# Reading the interface between a minibinder and actin-depolymerizing factor 3

The starting design is a 77-residue minibinder that lays two helices against a largely helical face of its target, actin-depolymerizing factor 3 from flowering plants (Mesangiospermae). All structures and binding effects described here are computed predictions, and none has been measured.

Target sequence: MANAASGMAVHDDCKLKFMELKTKRTHRFIIYKIEELQKQVIVEKIGEPGQTHEDLAASLPADECRYAIFDFDFVSSEGVPRSRIFFVAWSPDTARVRSKMIYASSKDRFKRELDGIQVELQATDPTEMDLDVFKSRAN

Starting binder sequence: GFQEMVEARIQVVLRKMKEFEIKFLKAFKKLNKIDKELRNEGGIRDKFYHFMYGIFDDMLNADGALENELEELRALQ

Co-folded model of the target and the binder:
Amino acid sequence: MANAASGMAVHDDCKLKFMELKTKRTHRFIIYKIEELQKQVIVEKIGEPGQTHEDLAASLPADECRYAIFDFDFVSSEGVPRSRIFFVAWSPDTARVRSKMIYASSKDRFKRELDGIQVELQATDPTEMDLDVFKSRAN
Amino acid sequence: GFQEMVEARIQVVLRKMKEFEIKFLKAFKKLNKIDKELRNEGGIRDKFYHFMYGIFDDMLNADGALENELEELRALQ
Repeated sequence: MANAASGMAVHDDCKLKFMELKTKRTHRFIIYKIEELQKQVIVEKIGEPGQTHEDLAASLPADECRYAIFDFDFVSSEGVPRSRIFFVAWSPDTARVRSKMIYASSKDRFKRELDGIQVELQATDPTEMDLDVFKSRAN
Repeated sequence: GFQEMVEARIQVVLRKMKEFEIKFLKAFKKLNKIDKELRNEGGIRDKFYHFMYGIFDDMLNADGALENELEELRALQ
């Protein structure tokens, strides 16, 4: 089966849950996983609106790759409430090399299915997902 | 003989797979470093990612073809 990015398909739920997050703000984050046998990206986990960047980081496996969408709420330096939709590519150093290759090669095409991503973040350990990192990239 | 030819090709395939792995890891480390240091002003970061995507896709396809060949060769033993 010839497909985008080495034959990787996108399950319909990936776009549906992203649109819910973007338009209805019913999800704080979405964790996506590539199912290598089925050659598709699926929704693995949904974060509740009250959760934070800490809950997102805790939801990512220490030794496996994932993609994530995170609806980051913050207050600007001028005191104004703001939000930014982040795409996070989680690729920890301890993940299998082939998994890193699959996620890296599939990323661009998968992101294009999710219209409205504002900021992209590549992370290899939890310190790269600290609050200061999100605040710095959001501005 | 036949088995010796199969064994020789297996070693070539394993070496090529290791070479691709090393190349990927070097490129991937550079991507991660640039991502940490570069703001996306005027789409420069996005253009860089798109370029790197093509390289990674080529590497994955070549690695996958080698894995398939390895699997077929081992079935001949």

On the binder's first helix, E21 and L25 rest against target V97, while F24 and F28 together cover target S91, K100, M101 and A104. Farther along, binder D35 meets target Q122, and binder K36 pairs with target E128.

The second helix sets F56 and L60 along the target stretch from M101 to S105. On one side of them, binder H50 and Y53 meet target D108. On the other, binder D63 and E67 form salt bridges with target R98. Each round edits the running best, initially this design, and is compared with it.

## Round 1: F56L

Can leucine stand in for phenylalanine on the binder's second helix? F56L ranks lower and is dropped. The ring of F56 lies over target A104 and S105, small residues that plausibly leave room for a broad side chain. The variant cannot be placed reliably, so the leucine's contacts are unknown.

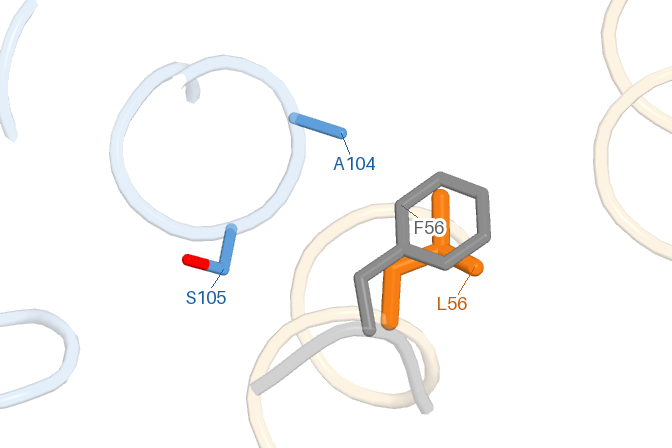
F56L overlaid on the earlier pose, with the old side chain gray, the new one orange, and target A104 and S105 blue. In every panel, a dashed line is a polar contact in that particular model; the discussion ignores those that don't recur across predictions.

## Round 2: L31Y and D57T

What happens when L31Y on the first helix accompanies D57T on the second? Predicted binding is stronger, and the pair enters the running best. Binder L31 has no consistent partner, whereas tyrosine reaches target Q122 and hydrogen-bonds to target K107. Binder position 57 trades a hydrogen bond with target S6 for packing against A5, and binder N32 gains contact with target Q122. Tyrosine's length and polar tip may help, but neither edit can be credited alone.

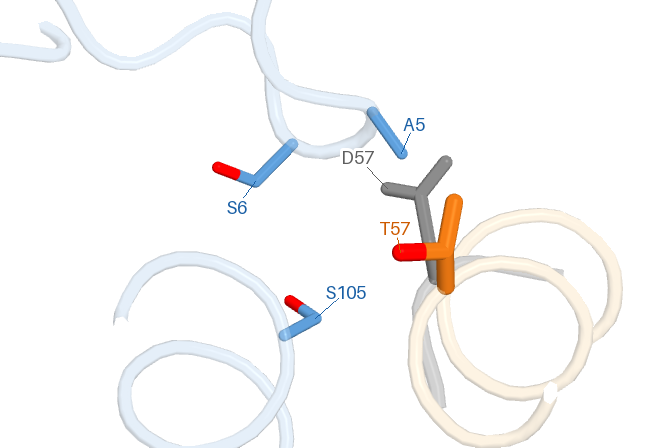
D57T beside target A5, S6 and S105.

## Round 3: K36E

How does the first helix take a charge reversal, K36E? Computed binding goes down sharply, so lysine stays. Binder K36 forms a salt bridge with target E128, which glutamate would be expected to repel. That may be the cost in this version of the binder, although the variant's placement is too uncertain to tell.

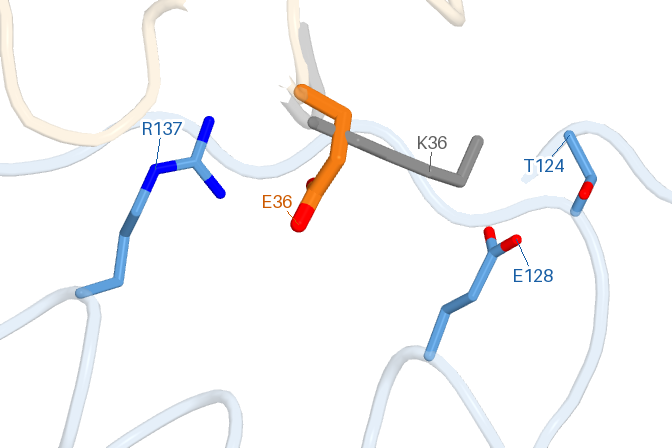
K36E overlaid on the earlier pose, with target T124, E128 and R137.

## Round 4: D63Y

What does D63Y, an aromatic ring in place of an acid, do on the second helix? It is favored by the calculation and carried forward. The aspartate's salt bridge to target R98 goes, while contact with target M101 remains. A ring probably suits that flexible, nonpolar methionine better than a carboxylate does. The gain comes even though binder Y31 loses contact with target Q122 and binder D35 loses a salt bridge to target R137.

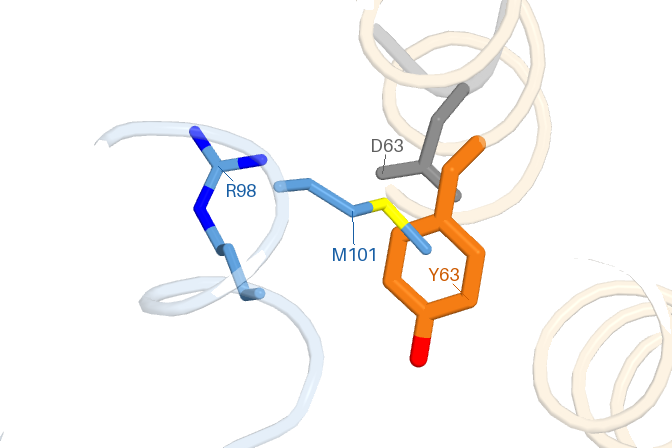
D63Y with target R98 and M101.

## Round 5: D35R

Does the first helix prefer a positive charge at position 35, as in D35R? Predicted binding is weaker, and the edit is set aside. In the running best, binder D35 sits near the like charge of target E120. Arginine instead lies against target Q122 and forms a salt bridge with target E128. These contacts look attractive and do not explain the result.

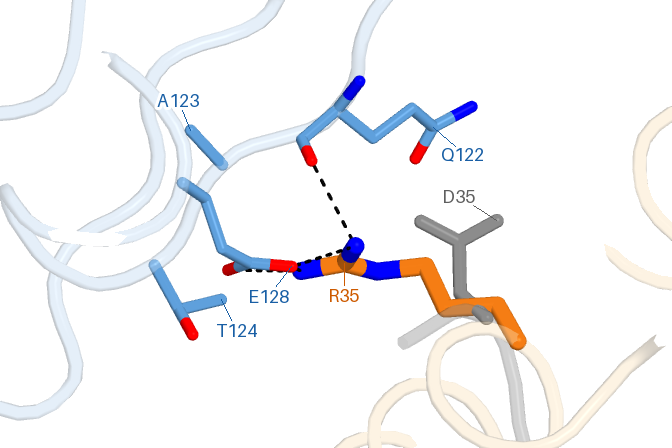
D35R with target Q122, A123, T124 and E128, the old binder overlaid on the new pose.

## Round 6: R39E

What follows from R39E, in the loop between the binder's helices? The variant ranks far lower, and arginine is retained. Binder R39 has no regular partner, while glutamate reaches target R137. Meanwhile, binder F28 loses contact with target K100. The loop's charge may influence how the first helix sits, even from outside the main interface.

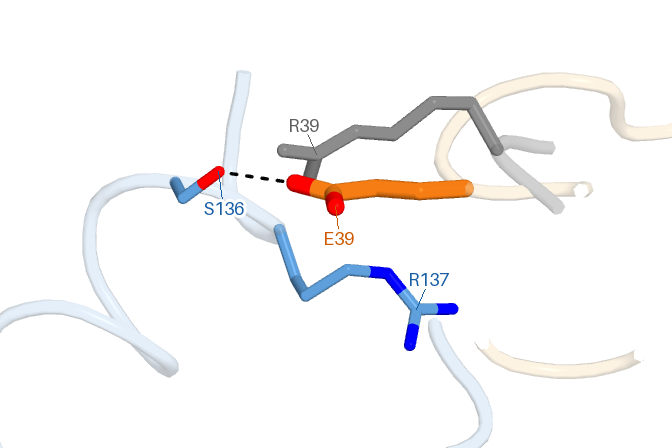
R39E near target S136 and R137, the old binder overlaid on the new pose.

## Round 7: F56S

How does a small polar side chain, introduced by F56S, fare on the second helix? It is disfavored by the calculation, so F56 remains. Serine only grazes target A104 and S105, which the ring covers. Contact with target Q122 also passes from binder N32 to Y31. Since leucine ranks lower too, this patch seems to favor a broad ring over a smaller side chain of either polarity.

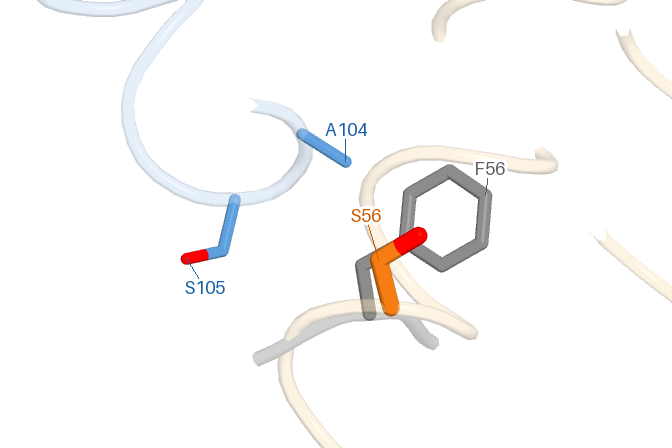
F56S opposite target A104 and S105.

## Round 8: D35Y

Is there a place on the first helix for another ring, through D35Y? The edit is predicted to be very harmful and is discarded. It removes the acid near target E120, hydrogen-bonds to that residue's backbone and leans on target Q122. Binder N32 loses its own contact with Q122, but this exchange hardly accounts for so large a drop.

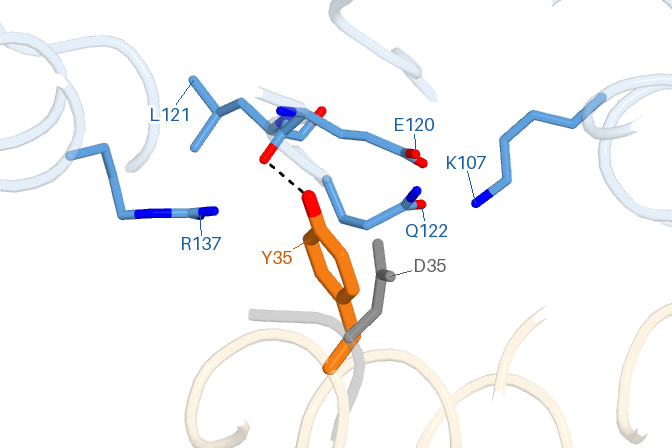
D35Y among target K107, E120, L121, Q122 and R137.

## Round 9: D35A

And if the same side chain is trimmed, with D35A? Computed binding goes down steeply, and aspartate stays. Alanine removes the like-charge pairing with target E120 and makes no lasting contact of its own. Positive, aromatic and small replacements all rank below D35, which suggests that its negative charge matters, perhaps through attraction to target R137, its earlier partner. The direct contacts do not settle this.

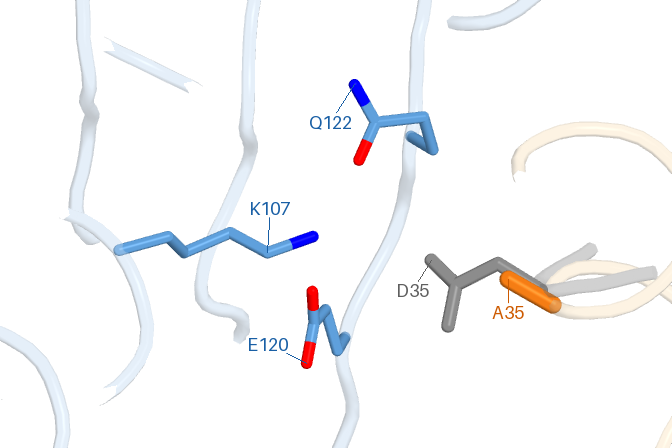
D35A with target K107, E120 and Q122.

## Round 10: G64V

What comes of adding a side chain to the second helix with G64V? The design ranks higher and becomes the running best. Glycine has no persistent contact here, and valine only brushes target R98. With so little new contact, the benefit may lie within the binder, where replacing a flexible glycine could steady the helix.

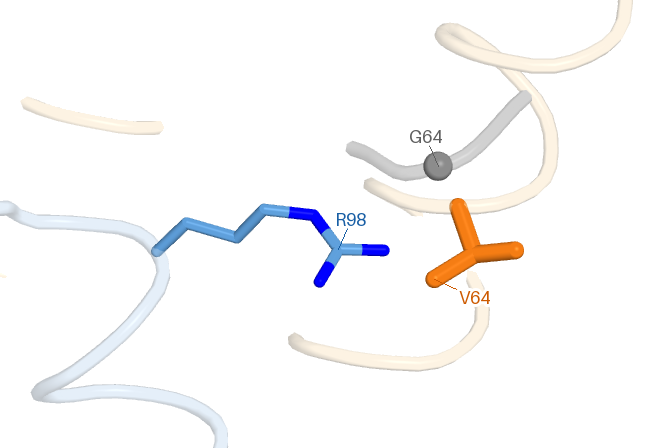
G64V next to target R98.

## Round 11: F28I and R45D

How do F28I on the first helix and R45D on the second work together? Predicted binding is much weaker, and neither is kept. Binder F28 spans target S91, K100 and A104, while binder R45 lies near the like charge of target R137. Losing the ring might outweigh any relief from repulsion, but the variant has no dependable pose and the two effects cannot be separated.

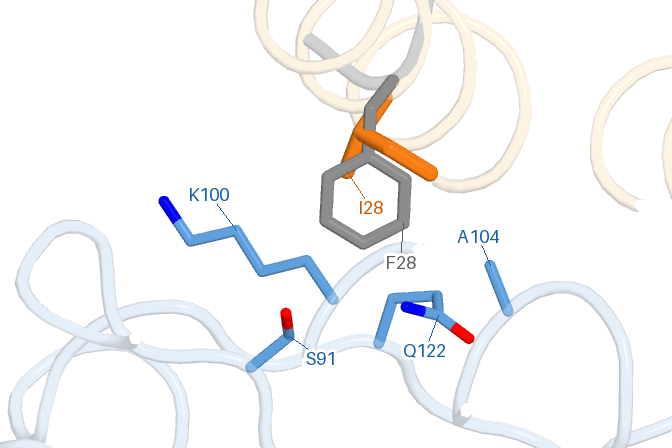
F28I overlaid on the earlier pose, with target S91, K100, A104 and Q122.

## Round 12: E21R and N32E

What if E21R and N32E rearrange the charges along the first helix? The pair is strongly disfavored by the calculation and left behind. Binder position 21 touches target V97 either way. Binder N32, however, hydrogen-bonds to target Q122, whereas glutamate ends up near the negative charge of target D93. That repulsion is a plausible cost despite a new salt bridge from binder K29 to D93, though E21R may also contribute.

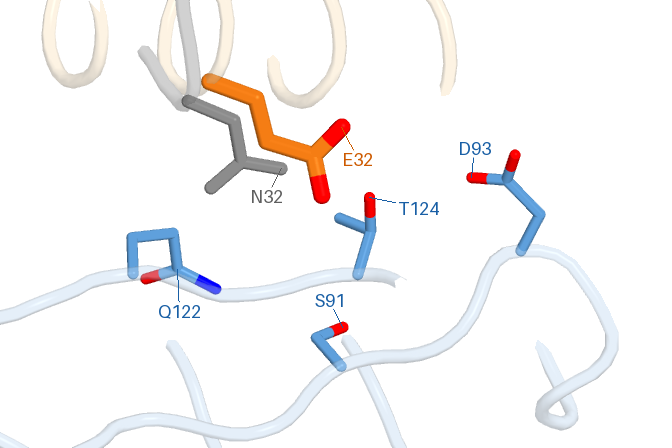
N32E with target S91, D93, Q122 and T124.

## Round 13: F28L and T57S

What is the effect of a smaller side chain on each helix, F28L and T57S? The variant ranks lower, leaving the running best unchanged. Leucine keeps the ring's contact with target K100 but gives up S91 and A104. Serine, like threonine, merely skims target S105, and binder N32 loses its hydrogen bond to target Q122. Reduced coverage at position 28 is the likelier cause, although it is not tested alone.

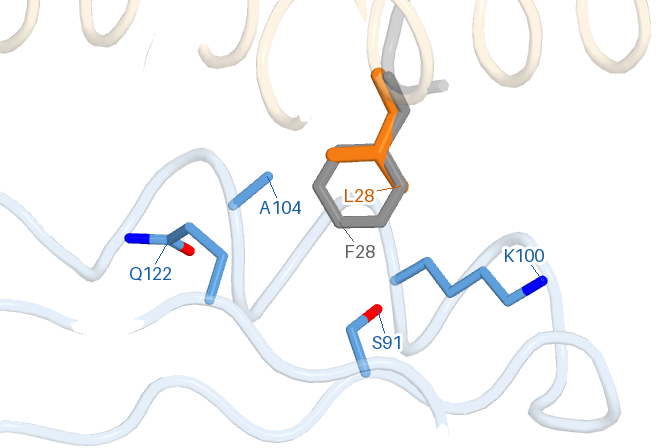
F28L facing target S91, K100, A104 and Q122.

## Round 14: K36E

How does K36E fare now that the binder carries Y63 and V64? It is again predicted to be very harmful and is not adopted. The salt bridge to target E128 disappears, and glutamate makes only glancing contact with target R137. Binder F28 also loses target K100, and binder D35 loses target Q122. Here the edit appears to surrender a partner without securing another.

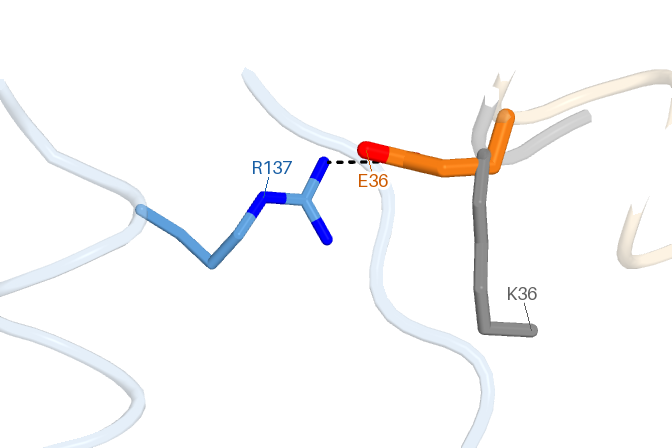
K36E near target R137, the old binder overlaid on the new pose.

## Round 15: Y49N and Y53A

What happens when Y49N and Y53A remove two rings from the second helix? Computed binding goes up, and both edits are carried forward. Binder Y49 rests against target E120, whereas asparagine lightly touches target K107, D108, K111 and E120. Alanine at binder position 53 keeps contact with target D108 but lets go of S105.

Binder H50 gains a hydrogen bond to target D108, so less bulk may let this polar region fit together better. The pair ranks higher despite losses on the first helix: F28 against target K100, and both the N32 hydrogen bond and the D35 contact with target Q122.

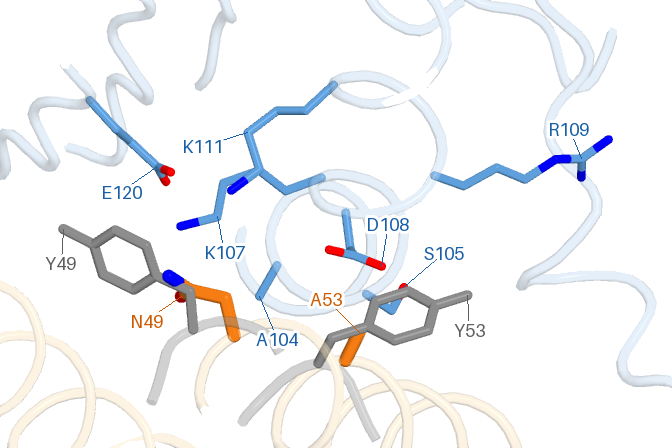
Y49N and Y53A with target residues including S105, K107, D108, K111 and E120.

## Round 16: E21I and F24M

Do E21I and F24M suit the binder's first helix? Predicted binding is weaker, so both are dropped. Isoleucine touches target V97, as glutamate does. Methionine retains target V97 and M101 but misses K100 and A104, which the ring also covers.

Elsewhere, binder F28 gains target K100 and M101, and binder N49 hydrogen-bonds to target K107. Against that, binder Y63 loses target R98 and M101, and binder N32 loses target Q122. Removing the F24 ring may unsettle the packing around M101, though the pair must be judged together.

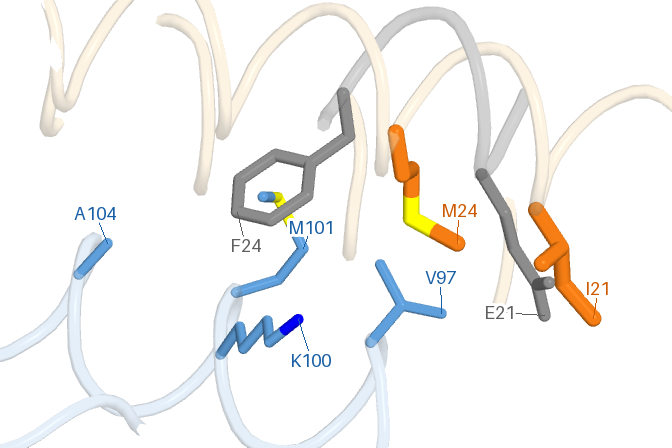
E21I and F24M with target V97, K100, M101 and A104.

## Round 17: K36E

What does K36E do in a binder that now includes N49 and A53? It is predicted to be helpful and joins the running best. Binder position 36 exchanges its salt bridge with target E128 for one with target R137, and binder R39 also comes to rest against R137.

Only Y49N and Y53A distinguish this variant from the one in round 14. They may let the binder settle so that glutamate reaches its new partner. An edit's predicted effect can therefore reverse after changes on another helix.

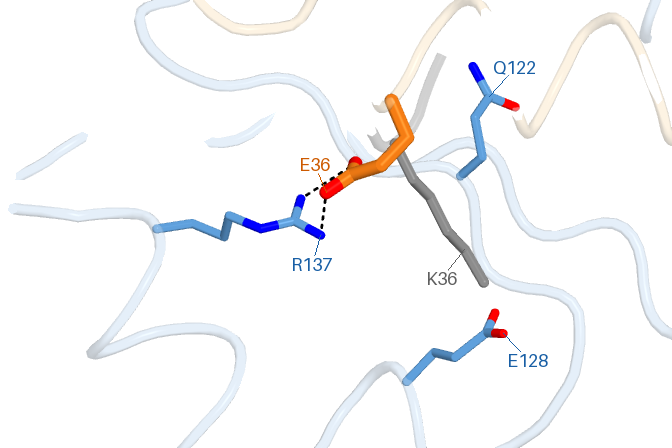
K36E with target Q122, E128 and R137.

## Round 18: Y63I

Can a branched aliphatic side chain replace the ring on the second helix, as in Y63I? The variant ranks far lower, and tyrosine stays. Binder Y63 lies against target R98 and M101. Isoleucine touches both and adds target V97, but the binder adopts a different pose. The flat ring may support the earlier arrangement in a way isoleucine cannot.

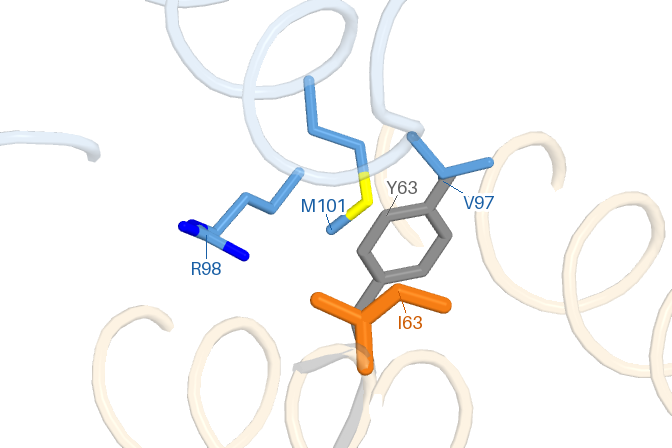
Y63I with target V97, R98 and M101, the old binder overlaid on the new pose.

## The resulting design

The overall best is the design from round 17, carrying L31Y, K36E, Y49N, Y53A, D57T, D63Y and G64V. It ranks far higher than the start, and its interface is predicted with confidence.

Final binder sequence: GFQEMVEARIQVVLRKMKEFEIKFLKAFKKYNKIDEELRNEGGIRDKFNHFMAGIFTDMLNAYVALENELEELRALQ

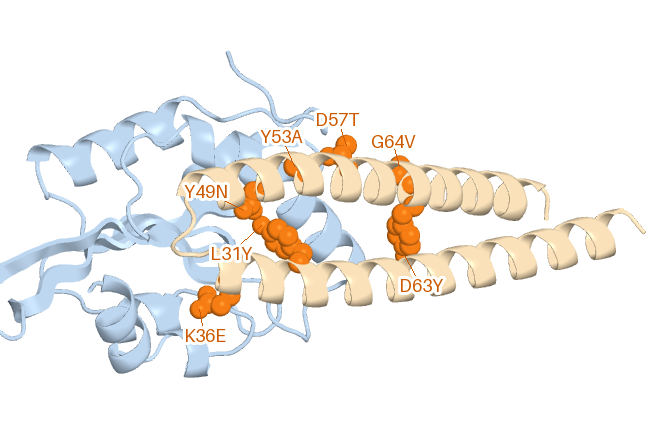
The whole final complex, with the target pale blue, the binder pale orange and side chains that differ from the start as orange spheres.

## What this target wants from a binder

The predictions favor aromatic coverage of the target helix from V97 to S105. Binder F56 lies over target A104 and S105, and binder Y63 over target R98 and M101. Smaller side chains rank lower at both positions. Binder F24 and F28 also appear to need their rings, though that evidence comes from paired edits. Binder L25 and L60, which are never varied, complete the nonpolar surface.

Around this core, the favored design supplies polar partners: binder Y31 for target K107, N32 for target Q122, H50 for target D108 and R112, and E67 for target R98. The calculation also prefers the smaller binder pair N49 and A53 to two tyrosines, and valine to glycine at position 64.

Charged positions call for the most care. The predictions favor keeping binder D35 and R39, even though each sits near a like charge. Glutamate at binder position 36 is favored only in the background where it forms a salt bridge with target R137, and lysine ranks far higher in the others tested. On this evidence, avoid shrinking the central rings, and avoid reversing a charge without checking how the whole binder then sits.